# Substitutions in a minibinder against a Chloroflexota response regulator

The target was a response regulator from a Chloroflexota bacterium.

Target sequence: MTTLLYVEDHPPARLLMQAIIAELTDCELITAESGAAARALLTQHTPDLYIIDLDLPDTDGLALAAALTQTHAAPVILVSAYAEAIQTDQFTHSDYVYLAKPLDPDDVAAAVRRALARH

Starting binder sequence: RRSKKARELLKLLREFDEEAEKGDEKSSESFKEKFEELKKLVKEDPDFGKYLKGIEEFEKYLAA

All structures and outcomes described here came from computational predictions of the binding interface, not from measurements.

## p.Ala6Ser/p.Leu10Ile/p.Phe58Leu

In the binder's first helix, Ala6 lay against target Glu23, and Leu10 against target Ala19, Ile20, Leu24 and Pro105. Phe58, in helix 3, touched target Pro12. The triple mutant came out ahead in the prediction and became the best design so far.

Ser6 added a hydrogen bond to Glu23, Ile10 kept the same partners, and Leu58 also reached target Pro11 and Leu15. These gains may have outweighed a lost salt bridge between binder Arg14 and target Asp104, although no substitution was tested alone.

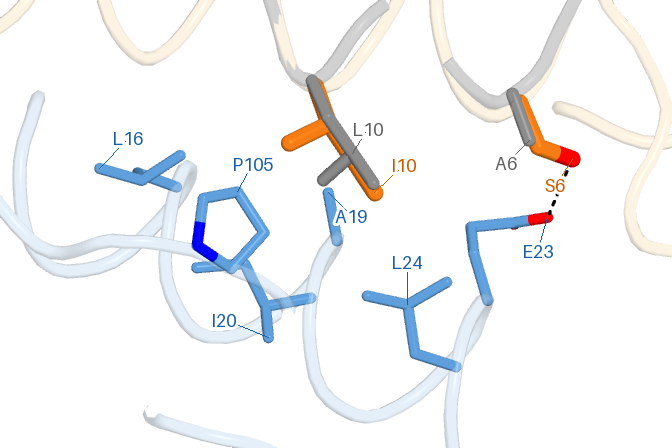
Substitutions p.Leu10Ile/p.Ala6Ser, with old side chains gray, new ones orange, and target Leu16, Ala19, Ile20, Glu23, Leu24 and Pro105 blue. Throughout, dashed lines are the polar contacts of just the one model drawn; the description keeps to bonds found in a majority of the models.

## p.Glu18Ile/p.Ala20Ser

Farther along binder helix 1, Glu18 rested on target Pro102 and Ala20 on target Pro12. Replacing both was predicted to boost binding, and the pair was carried forward.

Both contacts persisted, and Ser20 formed a hydrogen bond to target His10. Either that bond or the better match of nonpolar isoleucine to a proline ring could have helped.

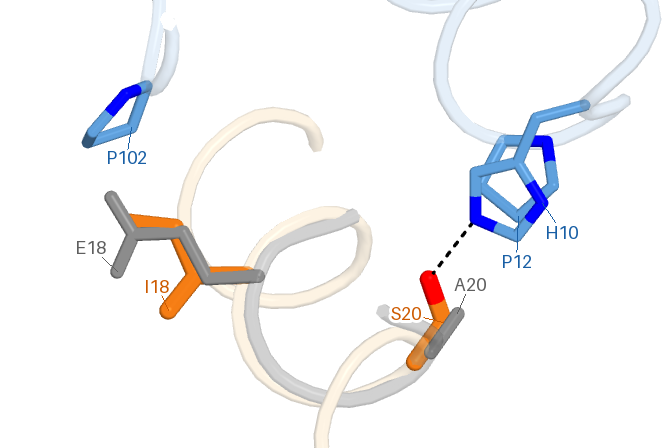
Substitutions p.Ala20Ser/p.Glu18Ile with target His10, Pro12 and Pro102.

## p.Ile55Phe

Ile55, in binder helix 3, only grazed target Leu15. The phenylalanine mutant came out behind the best design so far in the prediction and was dropped. Its ring made the same marginal contact, so the interface offered no explanation; crowding within the binder was one possibility.

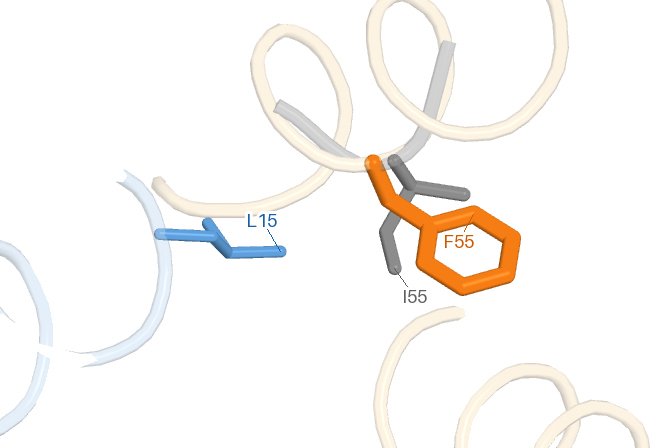
Substitution p.Ile55Phe beside target Leu15.

## p.Lys4Glu

Lys4, in binder helix 1, had no lasting contact with the target. Reversing its charge left predicted binding about the same, and lysine stayed. Glu4 also found no partner, suggesting that charge mattered little here.

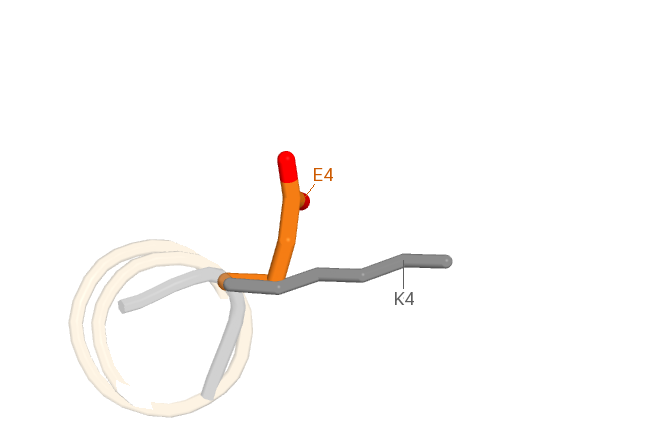
Substitution p.Lys4Glu, with no target residue near enough to draw.

## p.Leu9Phe/p.Leu13Val/p.Tyr51Phe

In binder helix 1, Leu9 brushed target Ala19, and Leu13 met target Leu15 and Leu16. Tyr51, in helix 3, lay against target Gln18, Ala19 and Glu23, hydrogen-bonding to the last. The mutant came out about level in the prediction and was not kept.

Phe9 settled against Ala19, and Val13 still met both leucines. Phe51 lost the hydrogen bond but added target Leu15 and Ala22, while binder Lys50 lost its backbone hydrogen bond to Gln18. Extra packing may have offset the polar losses.

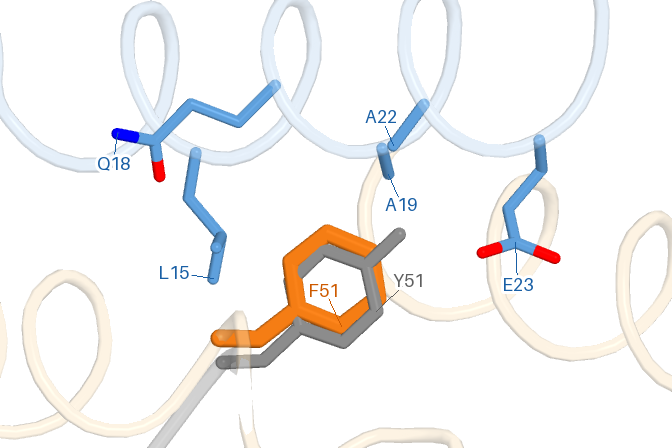
Substitution p.Tyr51Phe with target Leu15, Gln18, Ala19, Ala22 and Glu23.

## p.Glu37Gln

Glu37 sat in binder helix 2 without a steady target partner. Removing its charge made little difference to the prediction, so glutamate remained. Gln37 likewise stayed off the interface, and a new contact between binder Tyr51 and target Leu15 brought no evident benefit.

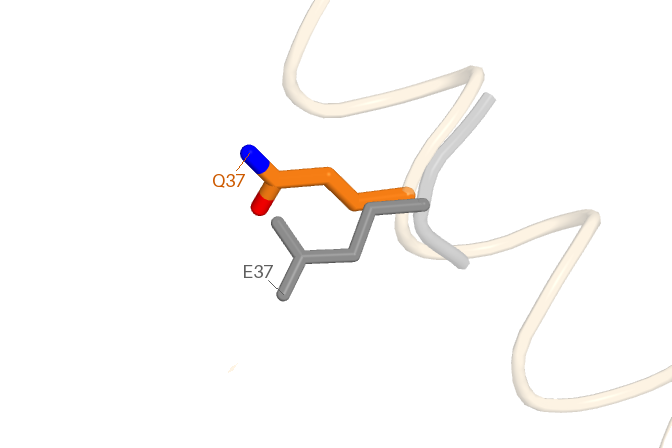
Substitution p.Glu37Gln, with no target residue within drawing range.

## p.Arg2Glu

Arg2, in the binder's opening loop, lay near target Arg113, another positive residue. With glutamate there, predicted binding was essentially unchanged, and the mutant was set aside. Glu2 removed the like-charge pairing and touched target Leu24, so the repulsion had probably cost little.

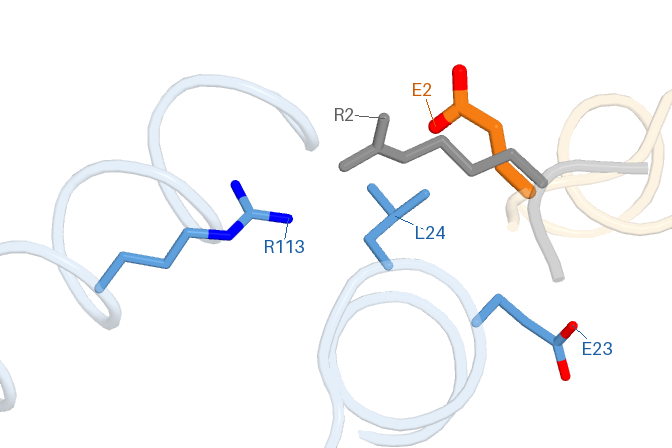
Substitution p.Arg2Glu with target Glu23, Leu24 and Arg113.

## p.Lys34Leu/p.Leu41Val/p.Tyr61Phe

Lys34 and Leu41, in binder helix 2, made no regular target contact, whereas Tyr61, in helix 3, covered target His10, Pro11 and Pro12. Together the substitutions were predicted to boost binding, and all three entered the best design so far.

Phe61 covered the same residues without a hydroxyl, Leu34 and Val41 remained off the interface, and binder Arg14 gained contact with target Pro102. A less polar ring or altered packing within the binder might have helped, but their effects could not be separated.

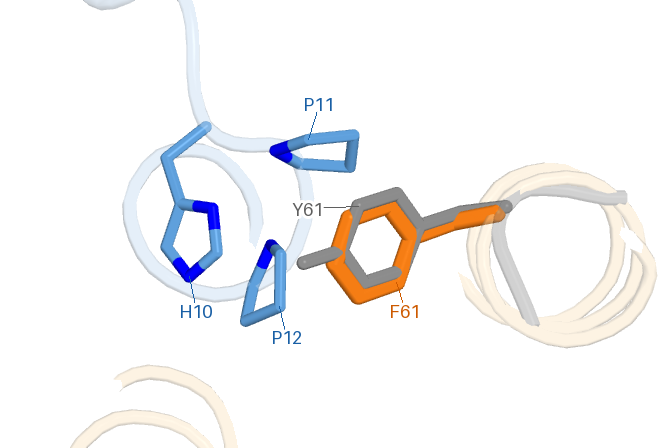
Substitution p.Tyr61Phe with target His10, Pro11 and Pro12.

## p.Asp47His

Asp47, in the loop before binder helix 3, had no consistent target partner. The histidine mutant roughly tied in the prediction and was not adopted. His47 did form a hydrogen bond to target Glu23, but a bond that competes with water may yield little net gain.

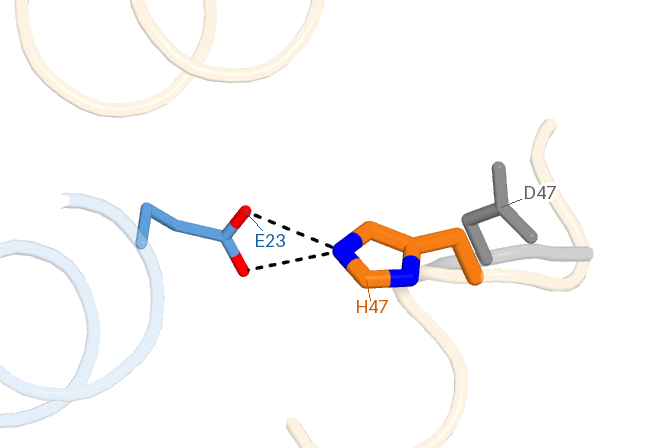
Substitution p.Asp47His beside target Glu23.

## p.Phe48Leu

Phe48, in the same binder loop, made only glancing contact with target Glu23. Leucine came out far behind in the prediction and was rejected.

Leu48 touched Glu23 just as lightly, while binder Tyr51 lost contact with target Gln18 and binder Arg2 gained contact with Glu23. These shifts hardly explained so large an effect. The aromatic ring may have braced the binder's own fold.

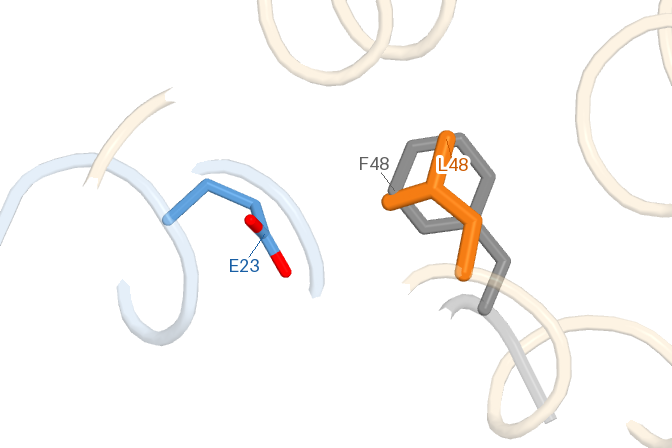
Substitution p.Phe48Leu beside target Glu23.

## p.Phe16Asn/p.Lys50Gln

Phe16, in binder helix 1, rested on target Pro12. Lys50, in helix 3, made a salt bridge to target Glu23 and a backbone hydrogen bond to target Gln18. The double substitution was predicted to diminish binding greatly and was discarded.

The mutant could not be placed reliably on the target, leaving its contacts unknown. Losing the nonpolar ring, the positive charge or both could have been responsible.

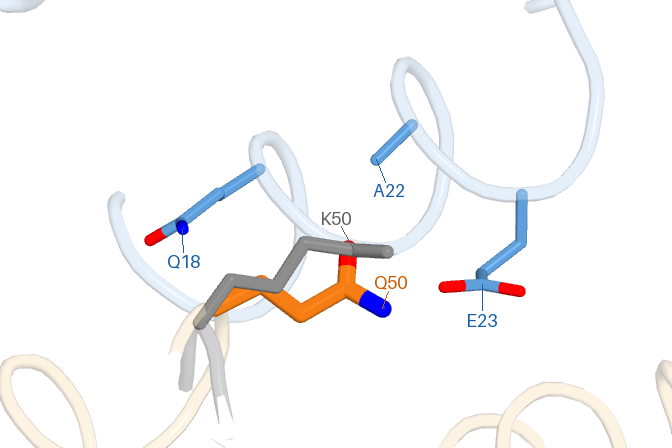
Substitution p.Lys50Gln, overlaid on the earlier design's pose, with target Gln18, Ala22 and Glu23.

## p.Arg2Ile/p.Arg7Leu/p.Leu13Ile

Binder Arg2 now skimmed target Glu23. In helix 1, Arg7 touched target Leu24 and formed a salt bridge with target Asp106, while Leu13 met target Leu15 and Leu16. This mutant finished about even in the prediction and was not retained.

Ile2 lay against Glu23 and Leu24, Leu7 lost steady contact, and Ile13 kept both leucine partners. Binder Arg14 and Tyr51 also lost some packing. The salt bridge was perhaps dispensable, or the contacts of Ile2 compensated.

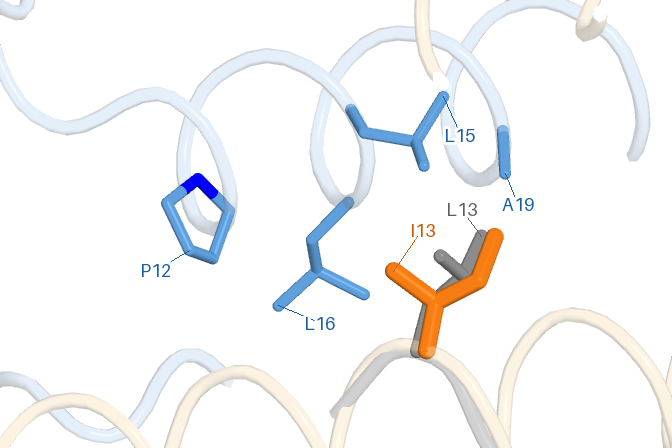
Substitution p.Leu13Ile with target Pro12, Leu15, Leu16 and Ala19.

## p.Ser20Asn

Binder Ser20 hydrogen-bonded to target His10 and touched target Pro12. Asparagine was predicted to diminish binding, so serine stayed.

Asn20 kept the proline contact but lost the bond, and His10 also lost its hydrogen bond with binder Glu21 and its packing with binder Phe61. The larger amide probably fitted poorly where a small hydroxyl had sufficed.

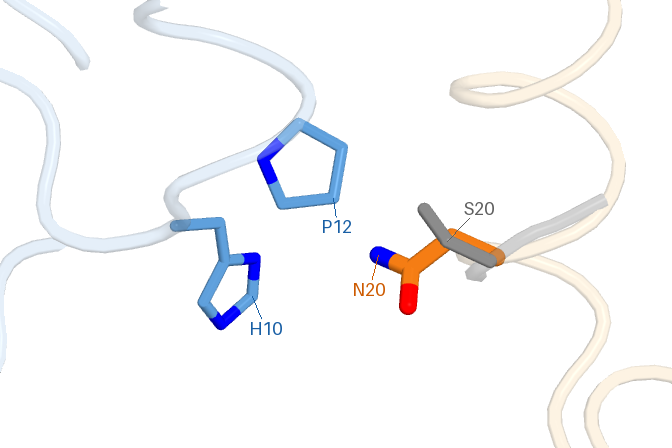
Substitution p.Ser20Asn with target His10 and Pro12.

## p.Arg1Lys/p.Arg14Lys/p.Tyr51Trp

The binder's terminal Arg1 had no steady partner. Its Arg14, in helix 1, lay against target Leu16, Pro102 and Leu103 and hydrogen-bonded to the Leu103 backbone. Its Tyr51 touched target Gln18 and Ala19 and bonded to target Glu23. In the prediction this mutant came out far behind, and it went no further.

Lys1 and Lys14 formed salt bridges with target Asp26 and Asp104, respectively, but Lys14 lost Pro102 and Leu103. Trp51 gained target Leu15 and Ala22 while losing Glu23. The new charge pairs apparently could not compensate for losing arginine's reach, accommodating a bulkier ring, or both.

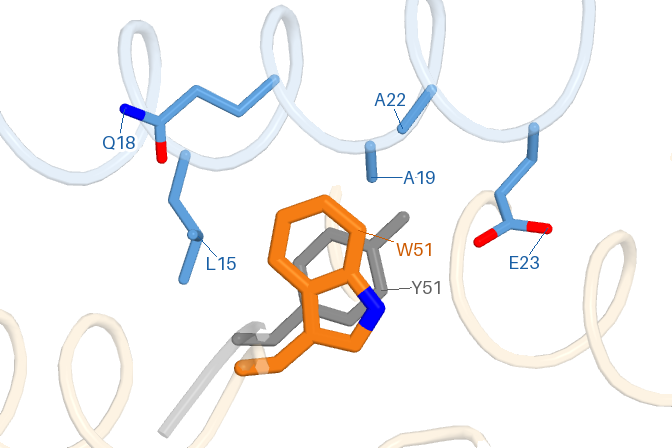
Substitution p.Tyr51Trp with target Leu15, Gln18, Ala19, Ala22 and Glu23.

## p.Leu13Ala/p.Arg14Ser/p.Tyr51His

Binder Leu13 met target Leu15 and Leu16, binder Arg14 reached the target loop at Pro102 and Leu103, and binder Tyr51 spanned target Gln18, Ala19 and Glu23. Replacing all three was predicted to diminish binding sharply, and none was kept.

No dependable bound arrangement emerged. Shrinking these side chains together probably removed too much packing surface, though the share of each was unknown.

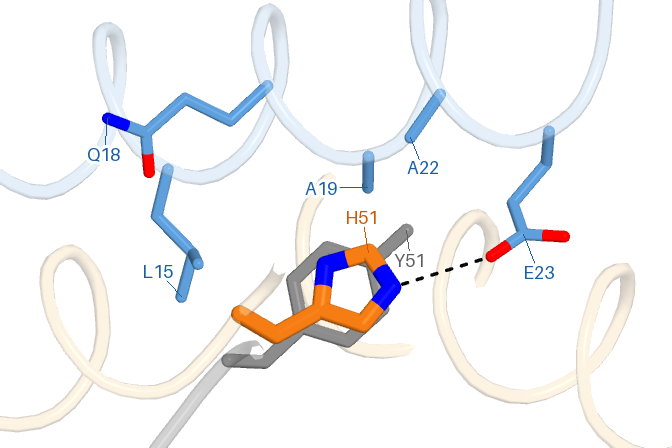
Substitution p.Tyr51His with target Leu15, Gln18, Ala19, Ala22 and Glu23.

## p.Glu21His

Glu21, in binder helix 1, touched target His10 and hydrogen-bonded to it. Histidine left the prediction about where it was and was not adopted. His21 kept the contact without the bond, suggesting that this bond contributed little.

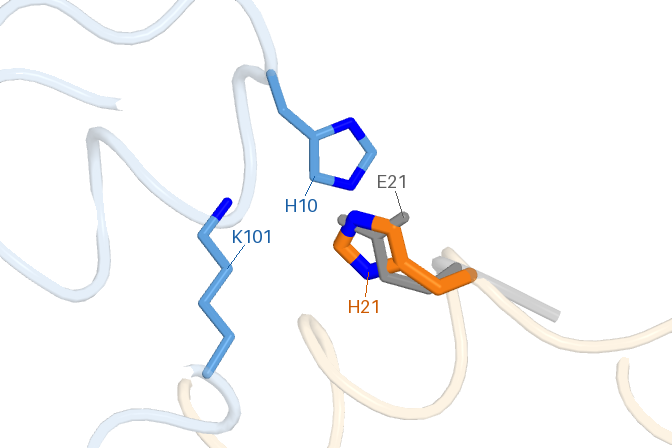
Substitution p.Glu21His with target His10 and Lys101.

## p.Phe31Met

Phe31, in binder helix 2, had no lasting target contact. The methionine mutant came out ahead in the prediction and became the best design so far.

Met31 also stayed off the interface, and binder Arg14 lost contact with target Pro102, so the contacts did not explain the gain. A flexible side chain may have let the binder's helices settle more favorably.

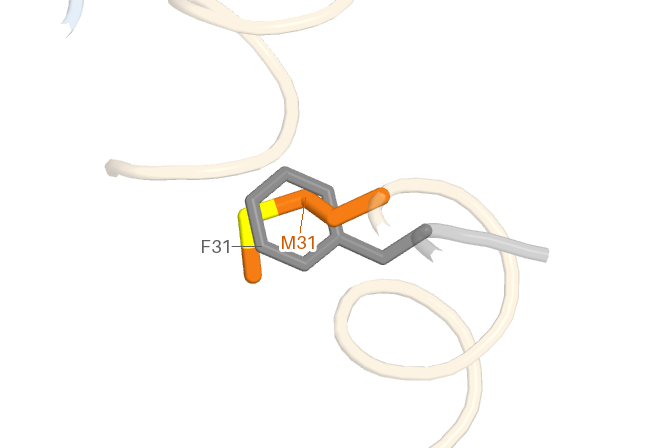
Substitution p.Phe31Met, with no target residue close enough to show.

## p.Phe48Asp/p.Leu58Phe

Binder Phe48 grazed target Glu23, while binder Leu58 sat against target Pro11, Pro12 and Leu15. Introducing aspartate and restoring the original Phe58 was predicted to diminish binding greatly, and the mutant was dropped.

Asp48 put a negative charge near Glu23, Phe58 lost Pro11, and binder Asp17, Lys50 and Tyr51 also lost contacts. Repulsion may have contributed, but the earlier result with uncharged Leu48 suggested that losing the Phe48 ring could have been enough.

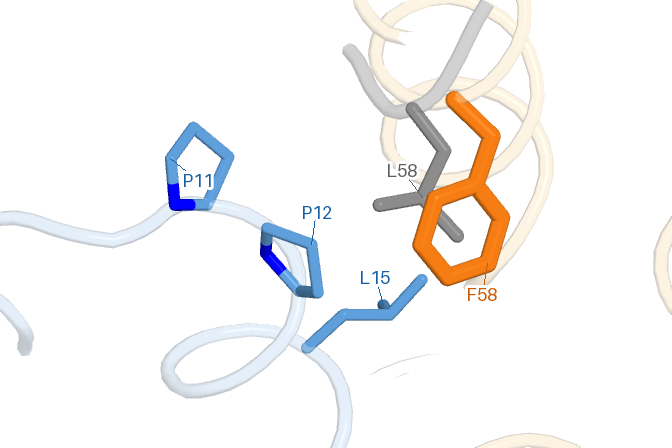
Substitution p.Leu58Phe with target Pro11, Pro12 and Leu15.

## p.Arg14Met/p.Asp17Val/p.Phe61Gln

Binder Arg14 touched target Leu16, Leu103 and Pro105 and bonded to the Leu103 backbone. Asp17, a helical turn away, met target Pro12, Ala13 and Leu16, while binder Phe61 covered target His10, Pro11 and Pro12. The mutant came out far behind in the prediction and was rejected.

Met14 lost Leu103, Val17 lost Ala13, and Gln61 kept only Pro11. Binder Ile18, Ser20 and Glu21 lost contacts too. Methionine's inability to donate a side-chain hydrogen bond and the removal of the ring were plausible causes, but neither was isolated.

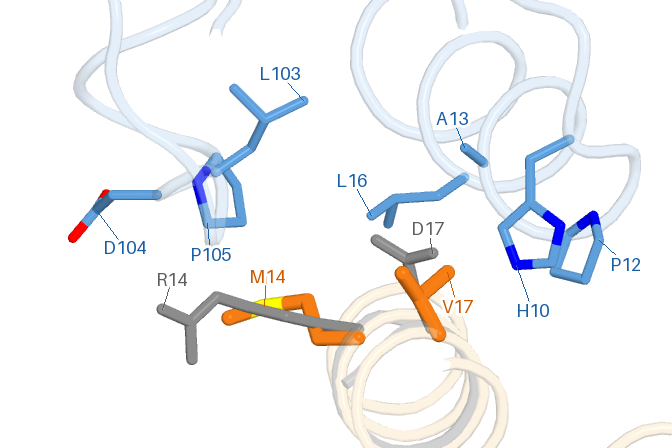
Substitutions p.Arg14Met/p.Asp17Val with target His10, Pro12, Ala13, Leu16, Leu103, Asp104 and Pro105.

## The final design and the target's preferences

The best design overall carried p.Ala6Ser/p.Leu10Ile/p.Glu18Ile/p.Ala20Ser/p.Phe31Met/p.Lys34Leu/p.Leu41Val/p.Phe58Leu/p.Tyr61Phe. It came out far ahead of the starting binder in the prediction, with a confidently modelled interface.

Final binder sequence: RRSKKSRELIKLLREFDIESEKGDEKSSESMKELFEELKKVVKEDPDFGKYLKGIEELEKFLAA

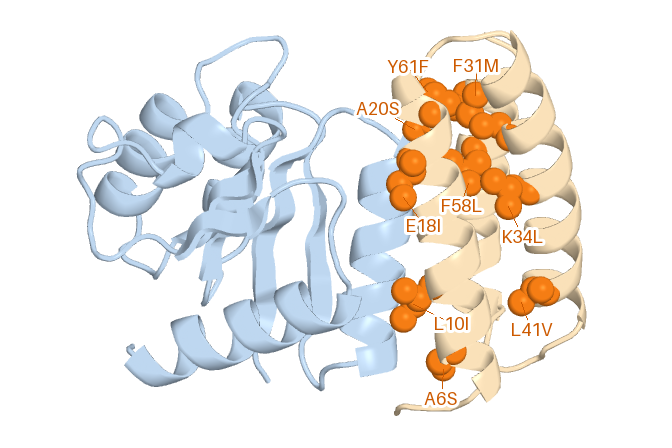
The final complex, with the target pale blue, the binder pale orange, and side chains that differ from the start as orange spheres.

The predictions favored nonpolar packing from binder helices 1 and 3. Binder Ile10 met target Ala19, Ile20, Leu24 and Pro105, and a branched aliphatic residue at binder position 13 covered target Leu15 and Leu16. Binder Phe16, Leu58 and Phe61 gathered around target Pro12, while binder Ile18 rested on target Pro102.

Among polar groups, they favored a small hydroxyl at binder position 20 for target His10 and arginine at binder position 14 for the target Leu103 backbone, although that arginine was only ever replaced alongside other residues. Binder Ser6, Lys50 and Tyr51 supplied hydroxyls and a positive charge around target Glu23. Away from the main contacts, the preferred binder residues were phenylalanine at 48, methionine at 31 and isoleucine at 55.

The predictions argued against removing the binder's Phe48 ring, introducing Asn20 or Phe55, or stripping away several central contacts at once. Extra hydrogen bonds or salt bridges from the binder's loops brought no evident predicted benefit, so preserving the central packing came first.